Nanobody variants against a HicB-like antitoxin

The target is a HicB-like antitoxin domain-containing protein from Secundilactobacillus malefermentans: MQNDMVSYPAVLTPLENDHFLISFPDIPGAFATAPCLSDAFSLAVDTLGSALLDRPNLPLPSDPPKNQFGPDGSLTILISVDLTHVA

The starting binder is a nanobody of 123 residues: QVQLQESGGGLVQAGGSLRLSCTTSGLTVDDYIISWFRQAPGEEREFVGAIDGKYGPTDYADSVKGRFTISRDNAKNTFYLQMNSLKTEDTAVYYCAAKDPSRPGGMRNYAYWGQGTQVTVSS

Backbone model:
């Protein structure tokens, strides 16, 4: 495994009807909505990959919060992508 | 057929305010994320902010946080970009665009685009 992996925190925020908002604090515009939590994990990966294709320079990732759960019921997870497979 | 049309652009002095409108037709606003992008001469188009048309959460570029606000009026099929404390660096053509919320973020995933409205901020 090479050192080409990059990771960014993603915030999954619950919405009505079991939908989840996907957002990336370090990547404004990496923003999508999934109809359930399991789809939100997959969409978060795709959203990060798409954001990297839109940018020539990667933003510096933030450290994830100590507590994964926010006061609004949000969940912060690390999403990783292998730079050799971004396309 | 889906159409997006921006309006409200113009010339404004630095420190001033301006409100852009994005009027939509042929789409149900609850089914989309609506975003604003901008492009200055000689630069790539960049993200400004987004709103989920159904649930209302927003996201903003760091350069505009605290100064710009996106809102919606679903009865009028219209989205707004309120721009306060304008700077000369905000000079650009502003575009609204619509994306299926379940598609990844990023400019390439926006299916519908307006033609743009010019905002010029003078010092």
């Amino acid at each position: 495994m090479q050192n080409d992996m990059v990771s960014y925190p993603a915030v999954l925020t619950p919405l009505e009807n079991d939908h989840f908002l996907i957002s990336f604090p370090d990547i404004p515009g990496a923003f999508a909505t999934a109809p359930c939590l399991s789809d939100a994990f997959s969409l978060a990966v795709d959203t990060l990959g798409s954001a990297l294709l839109d940018r020539p320079n990667l933003p510096l990732p933030s450290d994830p919060p100590k507590n994964q759960f926010g006061p609004d019921g949000s969940l912060t997870i690390l999403i990783s992508v292998d730079l050799t497979h971004v396309a | 057929q889906v159409q997006l049309q921006e309006s409200g652009g113009g010339l404004v002095q630095a420190g001033g305010s301006l409100r852009l409108s994005c009027t939509t037709s042929g789409l149900t606003v609850d089914d989309y994320i609506i975003s604003w992008f901008r492009q200055a001469p000689g630069e790539e188009r960049e993200f400004v902010g987004a709103i989920d048309g159904k649930y209302g959460p927003t996201d903003y570029a760091d350069s505009v946080k605290g100064r710009f606000t996106i809102s919606r009026d679903n009865a009028k099929n219209t989205f707004y970009l309120q721009m306060n404390s304008l700077k000369t660096e905000d000079t650009a053509v502003y575009y609204c665009a619509a994306k299926d919320p379940s598609r990844p973020g990023g400019m390439r995933n926006y299916a519908y685009w307006g033609q743009g409205t010019q905002v010029t901020v003078s010092s």

Residues are numbered sequentially along each chain, not by an antibody scheme. Nothing here is measured in a lab, and every structure and effect is a computed prediction.

The site spans strands, loops and a helix. On the strands, binder Ile33, Ala50 and Asp59 gather around target Phe31, while binder Lys99 and Pro101 hydrogen bond to the backbone of target Phe31 and Thr33, respectively. Framework Phe47 covers the target's loop at Pro28 and Gly29. The binder's CDR3 follows the target helix from Leu43 to Asp54. This design is the first lead.

The first variant changes isoleucine 33 to valine, alanine 50 to proline, aspartate 59 to glutamate and arginine 108 to tyrosine. Its predicted affinity sinks far below that of the current lead. Binder Val33 no longer reaches target Ala32, Pro50 only grazes target Phe31, and the longer Glu59 gives up the hydrogen bond to the backbone of target Gly29. Binder Tyr108 rests against target Asp54 but has no charge to keep the salt bridge. The lost polar links are plausible causes, though none is isolated.

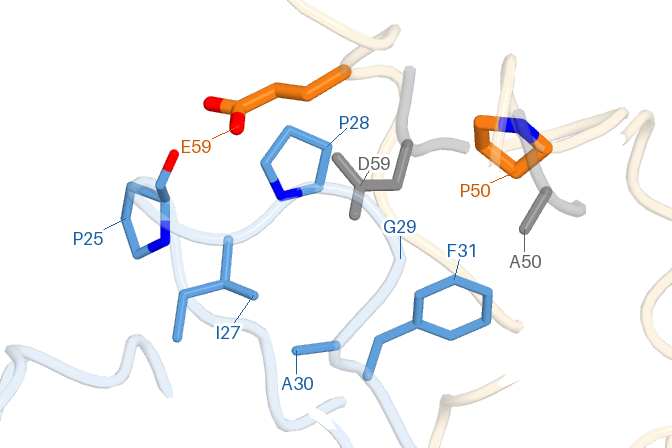
Aspartate 59 to glutamate and alanine 50 to proline near target Gly29 and Phe31, with old side chains gray, new ones orange and target residues blue. Here and below, any dashes link polar atoms that lie close in one sampled model; only those that persist from model to model count as bonds in the text.

Next come proline 104 to tyrosine and arginine 108 to aspartate. Modelled binding trails the current lead by a wide margin. In the lead, Pro104 lies on target Leu43, Asp46 and Thr47, and Arg108 pairs with target Asp54. The variant cannot be placed reliably, so crowding at the helix and repulsion between the aspartates are only inferences.

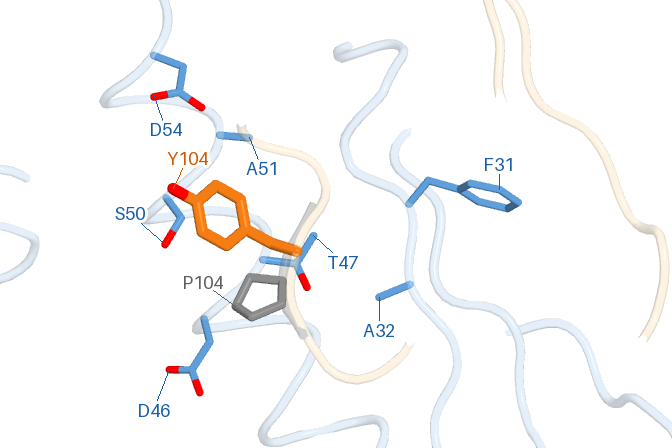
Proline 104 to tyrosine, with target Asp46, Thr47 and Ser50.

For glycine 105 to proline with arginine 108 to lysine, the computed result is a large loss of binding. No dependable binding geometry emerges. Binder Gly105 hydrogen bonds through its backbone to target Ser50, and proline, which stiffens the backbone and lacks an amide hydrogen, may not fit that turn. Lysine keeps the positive charge, but its own effect is unknown.

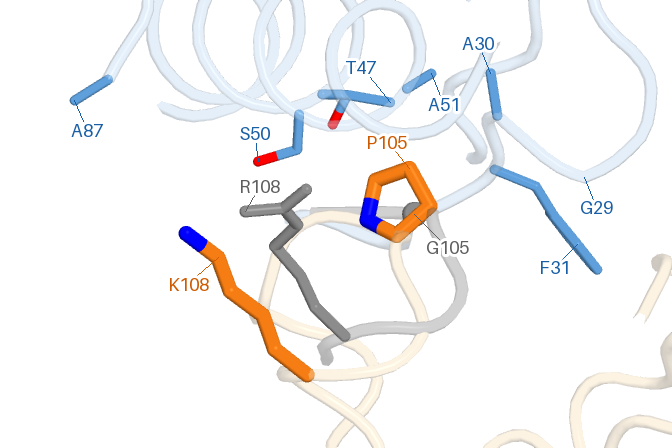
Glycine 105 to proline and arginine 108 to lysine, with target Gly29, Phe31, Thr47 and Ser50.

Another variant changes aspartate 52 to phenylalanine and proline 104 to leucine. Predicted affinity goes down sharply. Its position on the target is uncertain, leaving no new contacts to read. Phenylalanine cannot make the hydrogen bond that Asp52 in CDR2 offers target Thr33, and leucine may be too bulky against the helix.

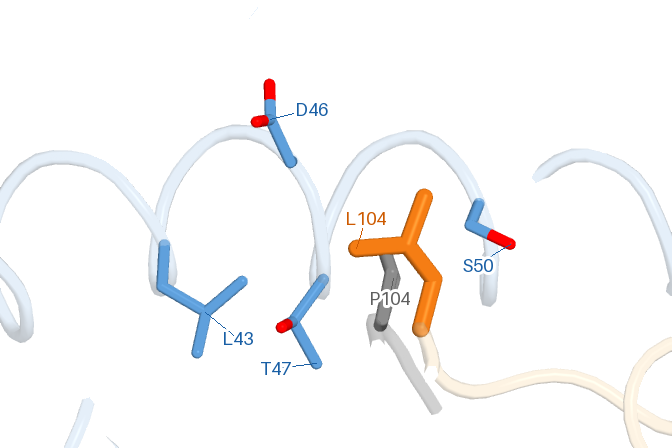
Proline 104 to leucine, with target Leu43, Asp46, Thr47 and Ser50.

With proline 104 to alanine and methionine 107 to valine, expected affinity stays about where it was. Binder Ala104 loses target Leu43 but still sits on target Asp46 and Thr47, so the proline ring appears dispensable. Binder Val107 keeps the hydrogen bond to target Asp54, which comes from the binder's backbone and does not require methionine. The starting design remains the lead.

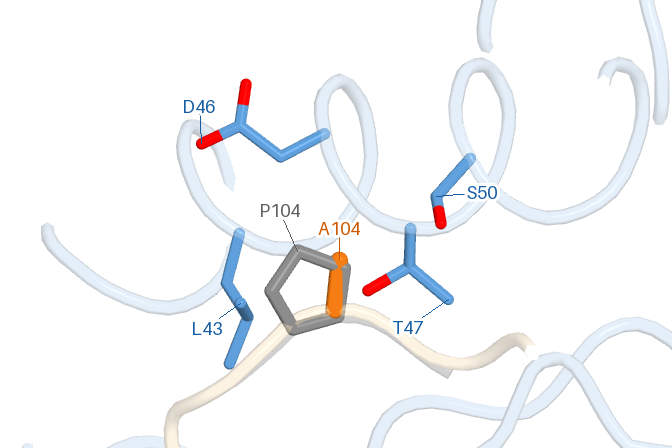
Proline 104 to alanine, with target Leu43, Asp46, Thr47 and Ser50.

The next changes are isoleucine 33 to tryptophan, proline 101 to arginine, methionine 107 to tyrosine and asparagine 109 to tyrosine. This variant's affinity is predicted to drop below the current lead's. In CDR1, Trp33 trades target Ala32 for target Leu21 and hydrogen bonds to target Thr33, against which binder Arg101 also packs. Binder Tyr107 keeps its backbone bond, while Tyr109 touches target Ser50 without the former hydrogen bond. The contacts, mostly gains, do not readily explain the result.

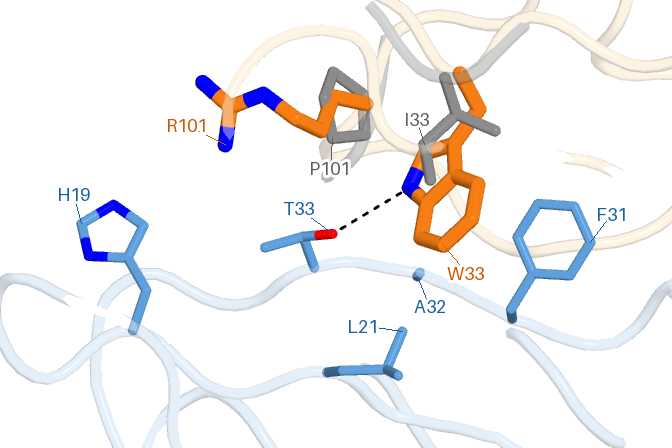
Isoleucine 33 to tryptophan and proline 101 to arginine, with target Leu21, Phe31 and Thr33.

Proline 101 to arginine is then paired with serine 102 to glutamate. Predicted binding surpasses that of the current lead. Binder Arg101 preserves the backbone pairing with target Thr33 and lays its side chain against that residue. Glu102 reaches target Pro35, whereas serine only skimmed the surface, and binder Gly105 gains a backbone hydrogen bond to target Thr47. The longer side chains may seat CDR3 more snugly, though neither can take the credit alone. Both changes carry forward in the new lead.

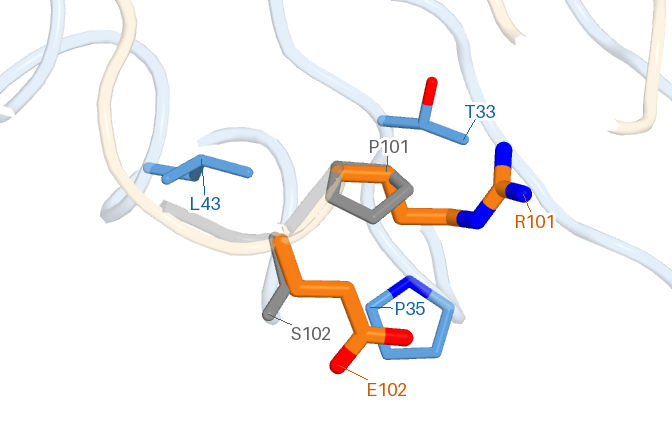
Proline 101 to arginine and serine 102 to glutamate, with target Thr33, Pro35 and Leu43.

On that background come aspartate 52 to leucine, glycine 53 to alanine, tyrosine 55 to glutamate and glycine 105 to serine. The computed result is a gain in binding over the current lead. Binder Ser105 keeps the backbone bond to target Ser50, nestles against target Ala30 and hydrogen bonds to the backbone of target Gly29 and Phe31. Its small hydroxyl side chain seems well suited to the space between the target's loop and helix.

In CDR2, Leu52 swaps a hydrogen bond to target Thr33 for packing on target Leu15 and Thr33, and binder Arg101 forms further hydrogen bonds to that threonine. Binder Glu55 retains only target Leu15, Ala53 makes no lasting contact, and Asn109 loses its bond to target Ser50. The contributions cannot be separated, and all four changes join the lead.

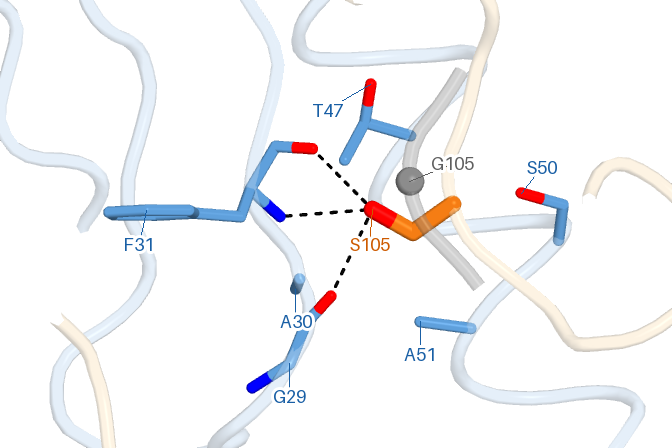
Glycine 105 to serine, with target Gly29, Ala30, Phe31 and Ser50.

The following variant changes leucine 52 to glutamine and arginine 101 to lysine. Predicted affinity goes down steeply. The polar Gln52 only brushes the target where leucine packed. Binder Lys101 holds the backbone pairing with target Thr33 but loses arginine's other hydrogen bonds there, and Lys99 lets go of the backbone of target Phe31. Keeping the positive charge is apparently not enough to preserve this network.

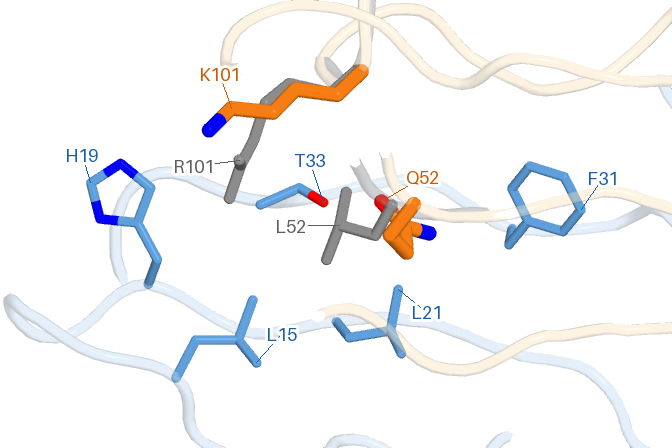
Arginine 101 to lysine and leucine 52 to glutamine, with target Leu15, Leu21, Phe31 and Thr33.

With lysine 99 to leucine, glutamate 102 to aspartate, proline 104 to tyrosine and methionine 107 to phenylalanine, modelled affinity falls a long way. Binder Asp102 gains hydrogen bonds to target Thr33, and Tyr104 and Phe107 add packing along the helix. However, Leu99 has no amine to offer the backbone of target Phe31, and binder Leu52 leaves target Thr33. The added contacts seem a poor trade for those lost.

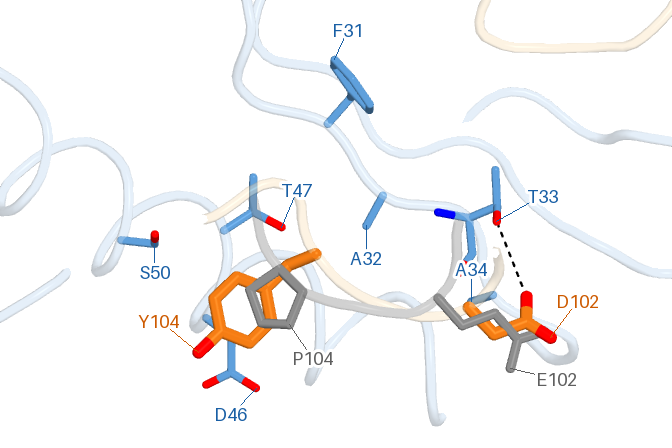
Proline 104 to tyrosine and glutamate 102 to aspartate, with target Thr33, Ala34, Asp46 and Thr47.

Next are glutamate 102 to leucine and serine 105 to asparagine. The variant's expected affinity sinks far below the current lead's. Binder Glu102 touches the target only lightly in this lead, and leucine adds packing on target Ala34. Binder Asn105 stays against target Ala30 but lacks serine's hydrogen bonds to target Gly29 and Phe31. This suggests that the position needs the appropriate reach as well as polarity.

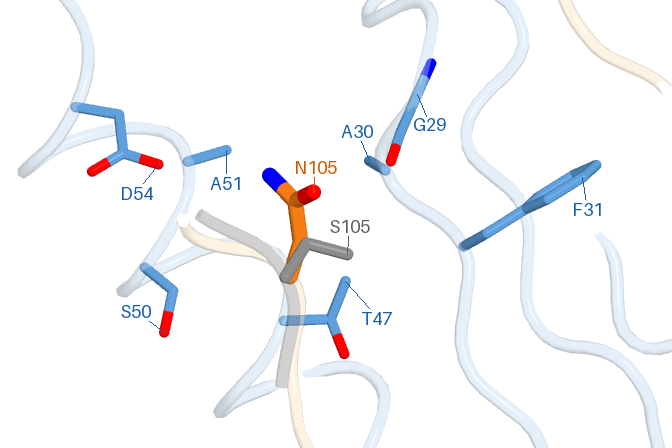
Serine 105 to asparagine, with target Gly29, Ala30, Phe31 and Ser50.

Threonine 58 to asparagine is combined with glutamate 102 to tyrosine. Computed binding trails that of the current lead. Binder Asn58 loses a faint contact with target Phe31, while Tyr102 hydrogen bonds to target His19 and covers target Thr33 and Pro35. Meanwhile binder Leu52 shifts from target Thr33 toward Leu21 and Phe31, and binder Glu55 leaves target Leu15. The rearranged CDR2 contacts may cost more than the ring adds.

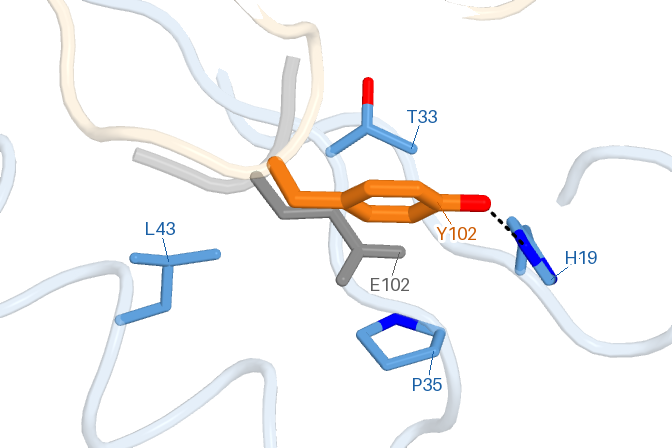
Glutamate 102 to tyrosine, with target His19, Thr33, Pro35 and Leu43.

For leucine 52 to alanine, aspartate 59 to phenylalanine, proline 104 to histidine and methionine 107 to arginine, the predicted result is a heavy loss of binding. The modelled complex is too uncertain to interpret. Judging from the lead, alanine would shrink the packing on target Leu15 and Thr33, phenylalanine would remove the hydrogen bond to target Gly29, and histidine would add bulk at the helix.

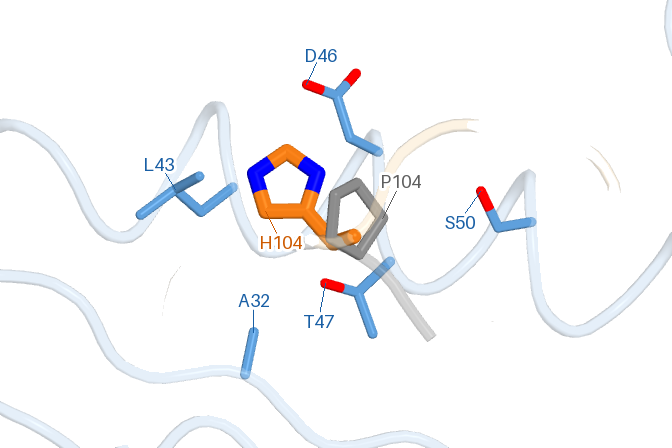
Proline 104 to histidine, with target Leu43, Asp46, Thr47 and Ser50.

Another variant changes lysine 99 to proline and proline 104 to glutamate. Predicted affinity goes down greatly. Binder Pro99 cannot donate a hydrogen bond to target Phe31, and Glu104 comes away from the helix, perhaps repelled by target Asp46. The nanobody settles in a different position, where its Lys54 forms a salt bridge with target Glu16 but its Asp59 no longer bonds to target Gly29.

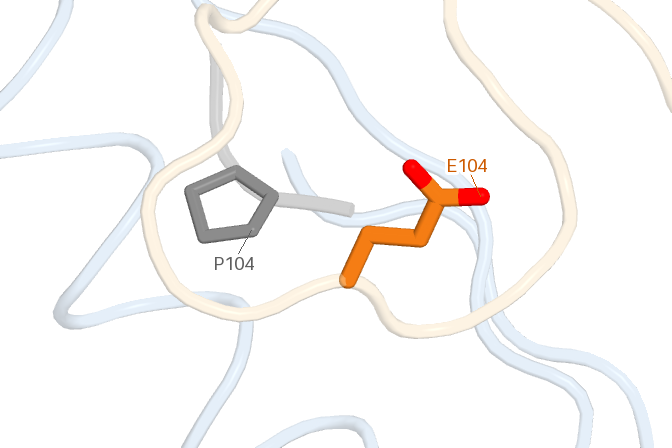
Proline 104 to glutamate, with the old binder laid onto the new pose and no target residue near enough to draw.

With proline 57 to lysine, serine 105 to leucine, glycine 106 to glutamate and asparagine 109 to phenylalanine, expected affinity falls sharply. Binder Lys57 still lies on target Leu21, Glu106 gains a hydrogen bond to target Ser50, and Phe109 finds no stable partner. Binder Leu105 contacts target Ala30 and Ala51 but makes none of serine's hydrogen bonds, and Met107 loses its backbone bond to target Asp54. Nonpolar packing appears not to replace these links.

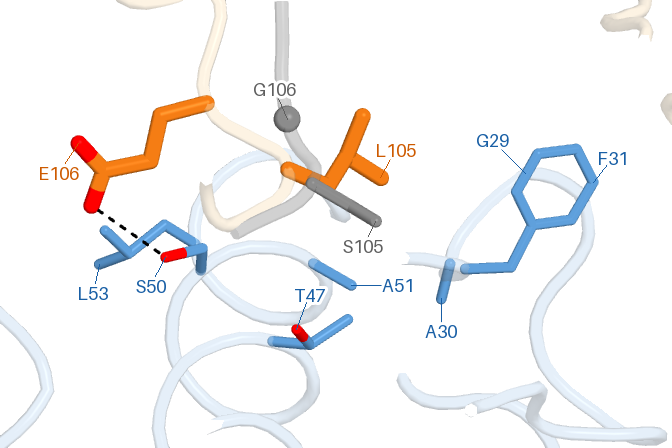
Serine 105 to leucine and glycine 106 to glutamate, with target Ala30, Ser50 and Ala51.

Leucine 52 to aspartate, glutamate 55 to tyrosine, glutamate 102 to serine and serine 105 to glycine restore the starting residues at those positions. The variant's affinity is predicted to fall below the current lead's. Binder Asp52 and Tyr55 recover their original contacts, but serine's side-chain bonds to target Gly29 and Phe31 disappear, although the backbone of binder Gly106 now bonds to that glycine. Binder Arg101 also loses its additional hydrogen bonds to target Thr33, suggesting that they depend on the surrounding residues.

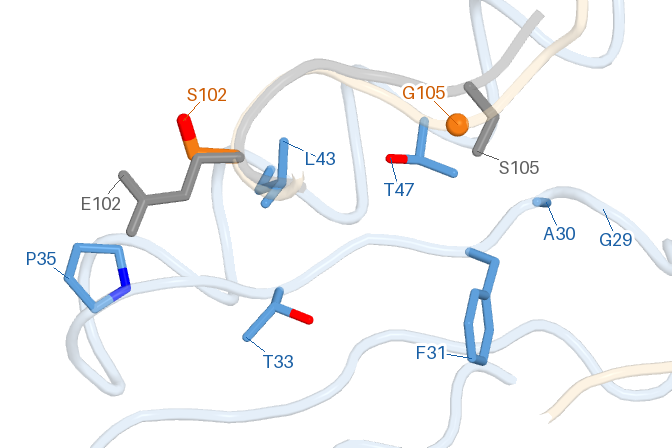
Serine 105 to glycine and glutamate 102 to serine, with target Gly29, Phe31, Thr33 and Pro35.

The best design overall carries aspartate 52 to leucine, glycine 53 to alanine, tyrosine 55 to glutamate, proline 101 to arginine, serine 102 to glutamate and glycine 105 to serine. Its interface is modelled with confidence, and it is predicted to bind far better than the start.

Its sequence is: QVQLQESGGGLVQAGGSLRLSCTTSGLTVDDYIISWFRQAPGEEREFVGAILAKEGPTDYADSVKGRFTISRDNAKNTFYLQMNSLKTEDTAVYYCAAKDRERPSGMRNYAYWGQGTQVTVSS

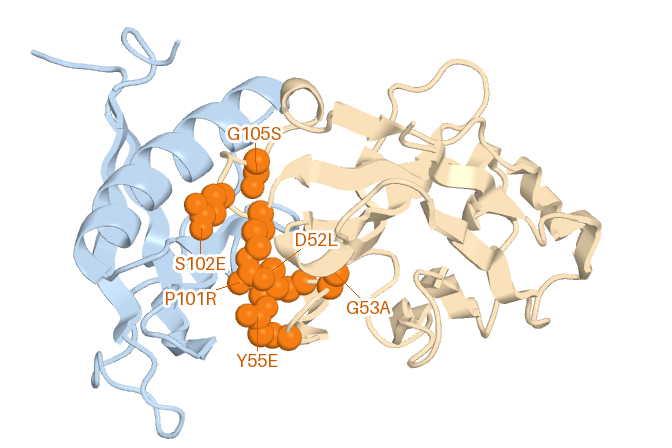
The whole final complex, with the target pale blue, the binder pale orange and side chains that differ from the start as orange spheres.

Against this target, the predictions favor a binder that hydrogen bonds to the exposed backbone of target Gly29, Phe31 and Thr33. Binder Asp59, Lys99, Arg101 and Ser105 do this, with a short acid, a long amine, an arginine that bonds through both backbone and side chain, and a small hydroxyl. Around them, the favored design keeps nonpolar packing: Ile33 and Ala50 on target Phe31, Phe47 on target Pro28, Pro57 on target Leu21, and Leu52 on target Leu15 and Thr33.

Along the helix, the predictions favor a compact proline or alanine at binder position 104, while position 107 bonds through its backbone and accepts valine. Binder Glu102 and Arg108 are worth keeping despite making no firm contact in the final model, since every variant replacing them fares worse. The predictions disfavor bulk or negative charge at 104, proline or anything larger than serine at 105, and new aromatic contacts gained at the expense of existing hydrogen bonds. Because every variant combines changes, each preference remains an inference.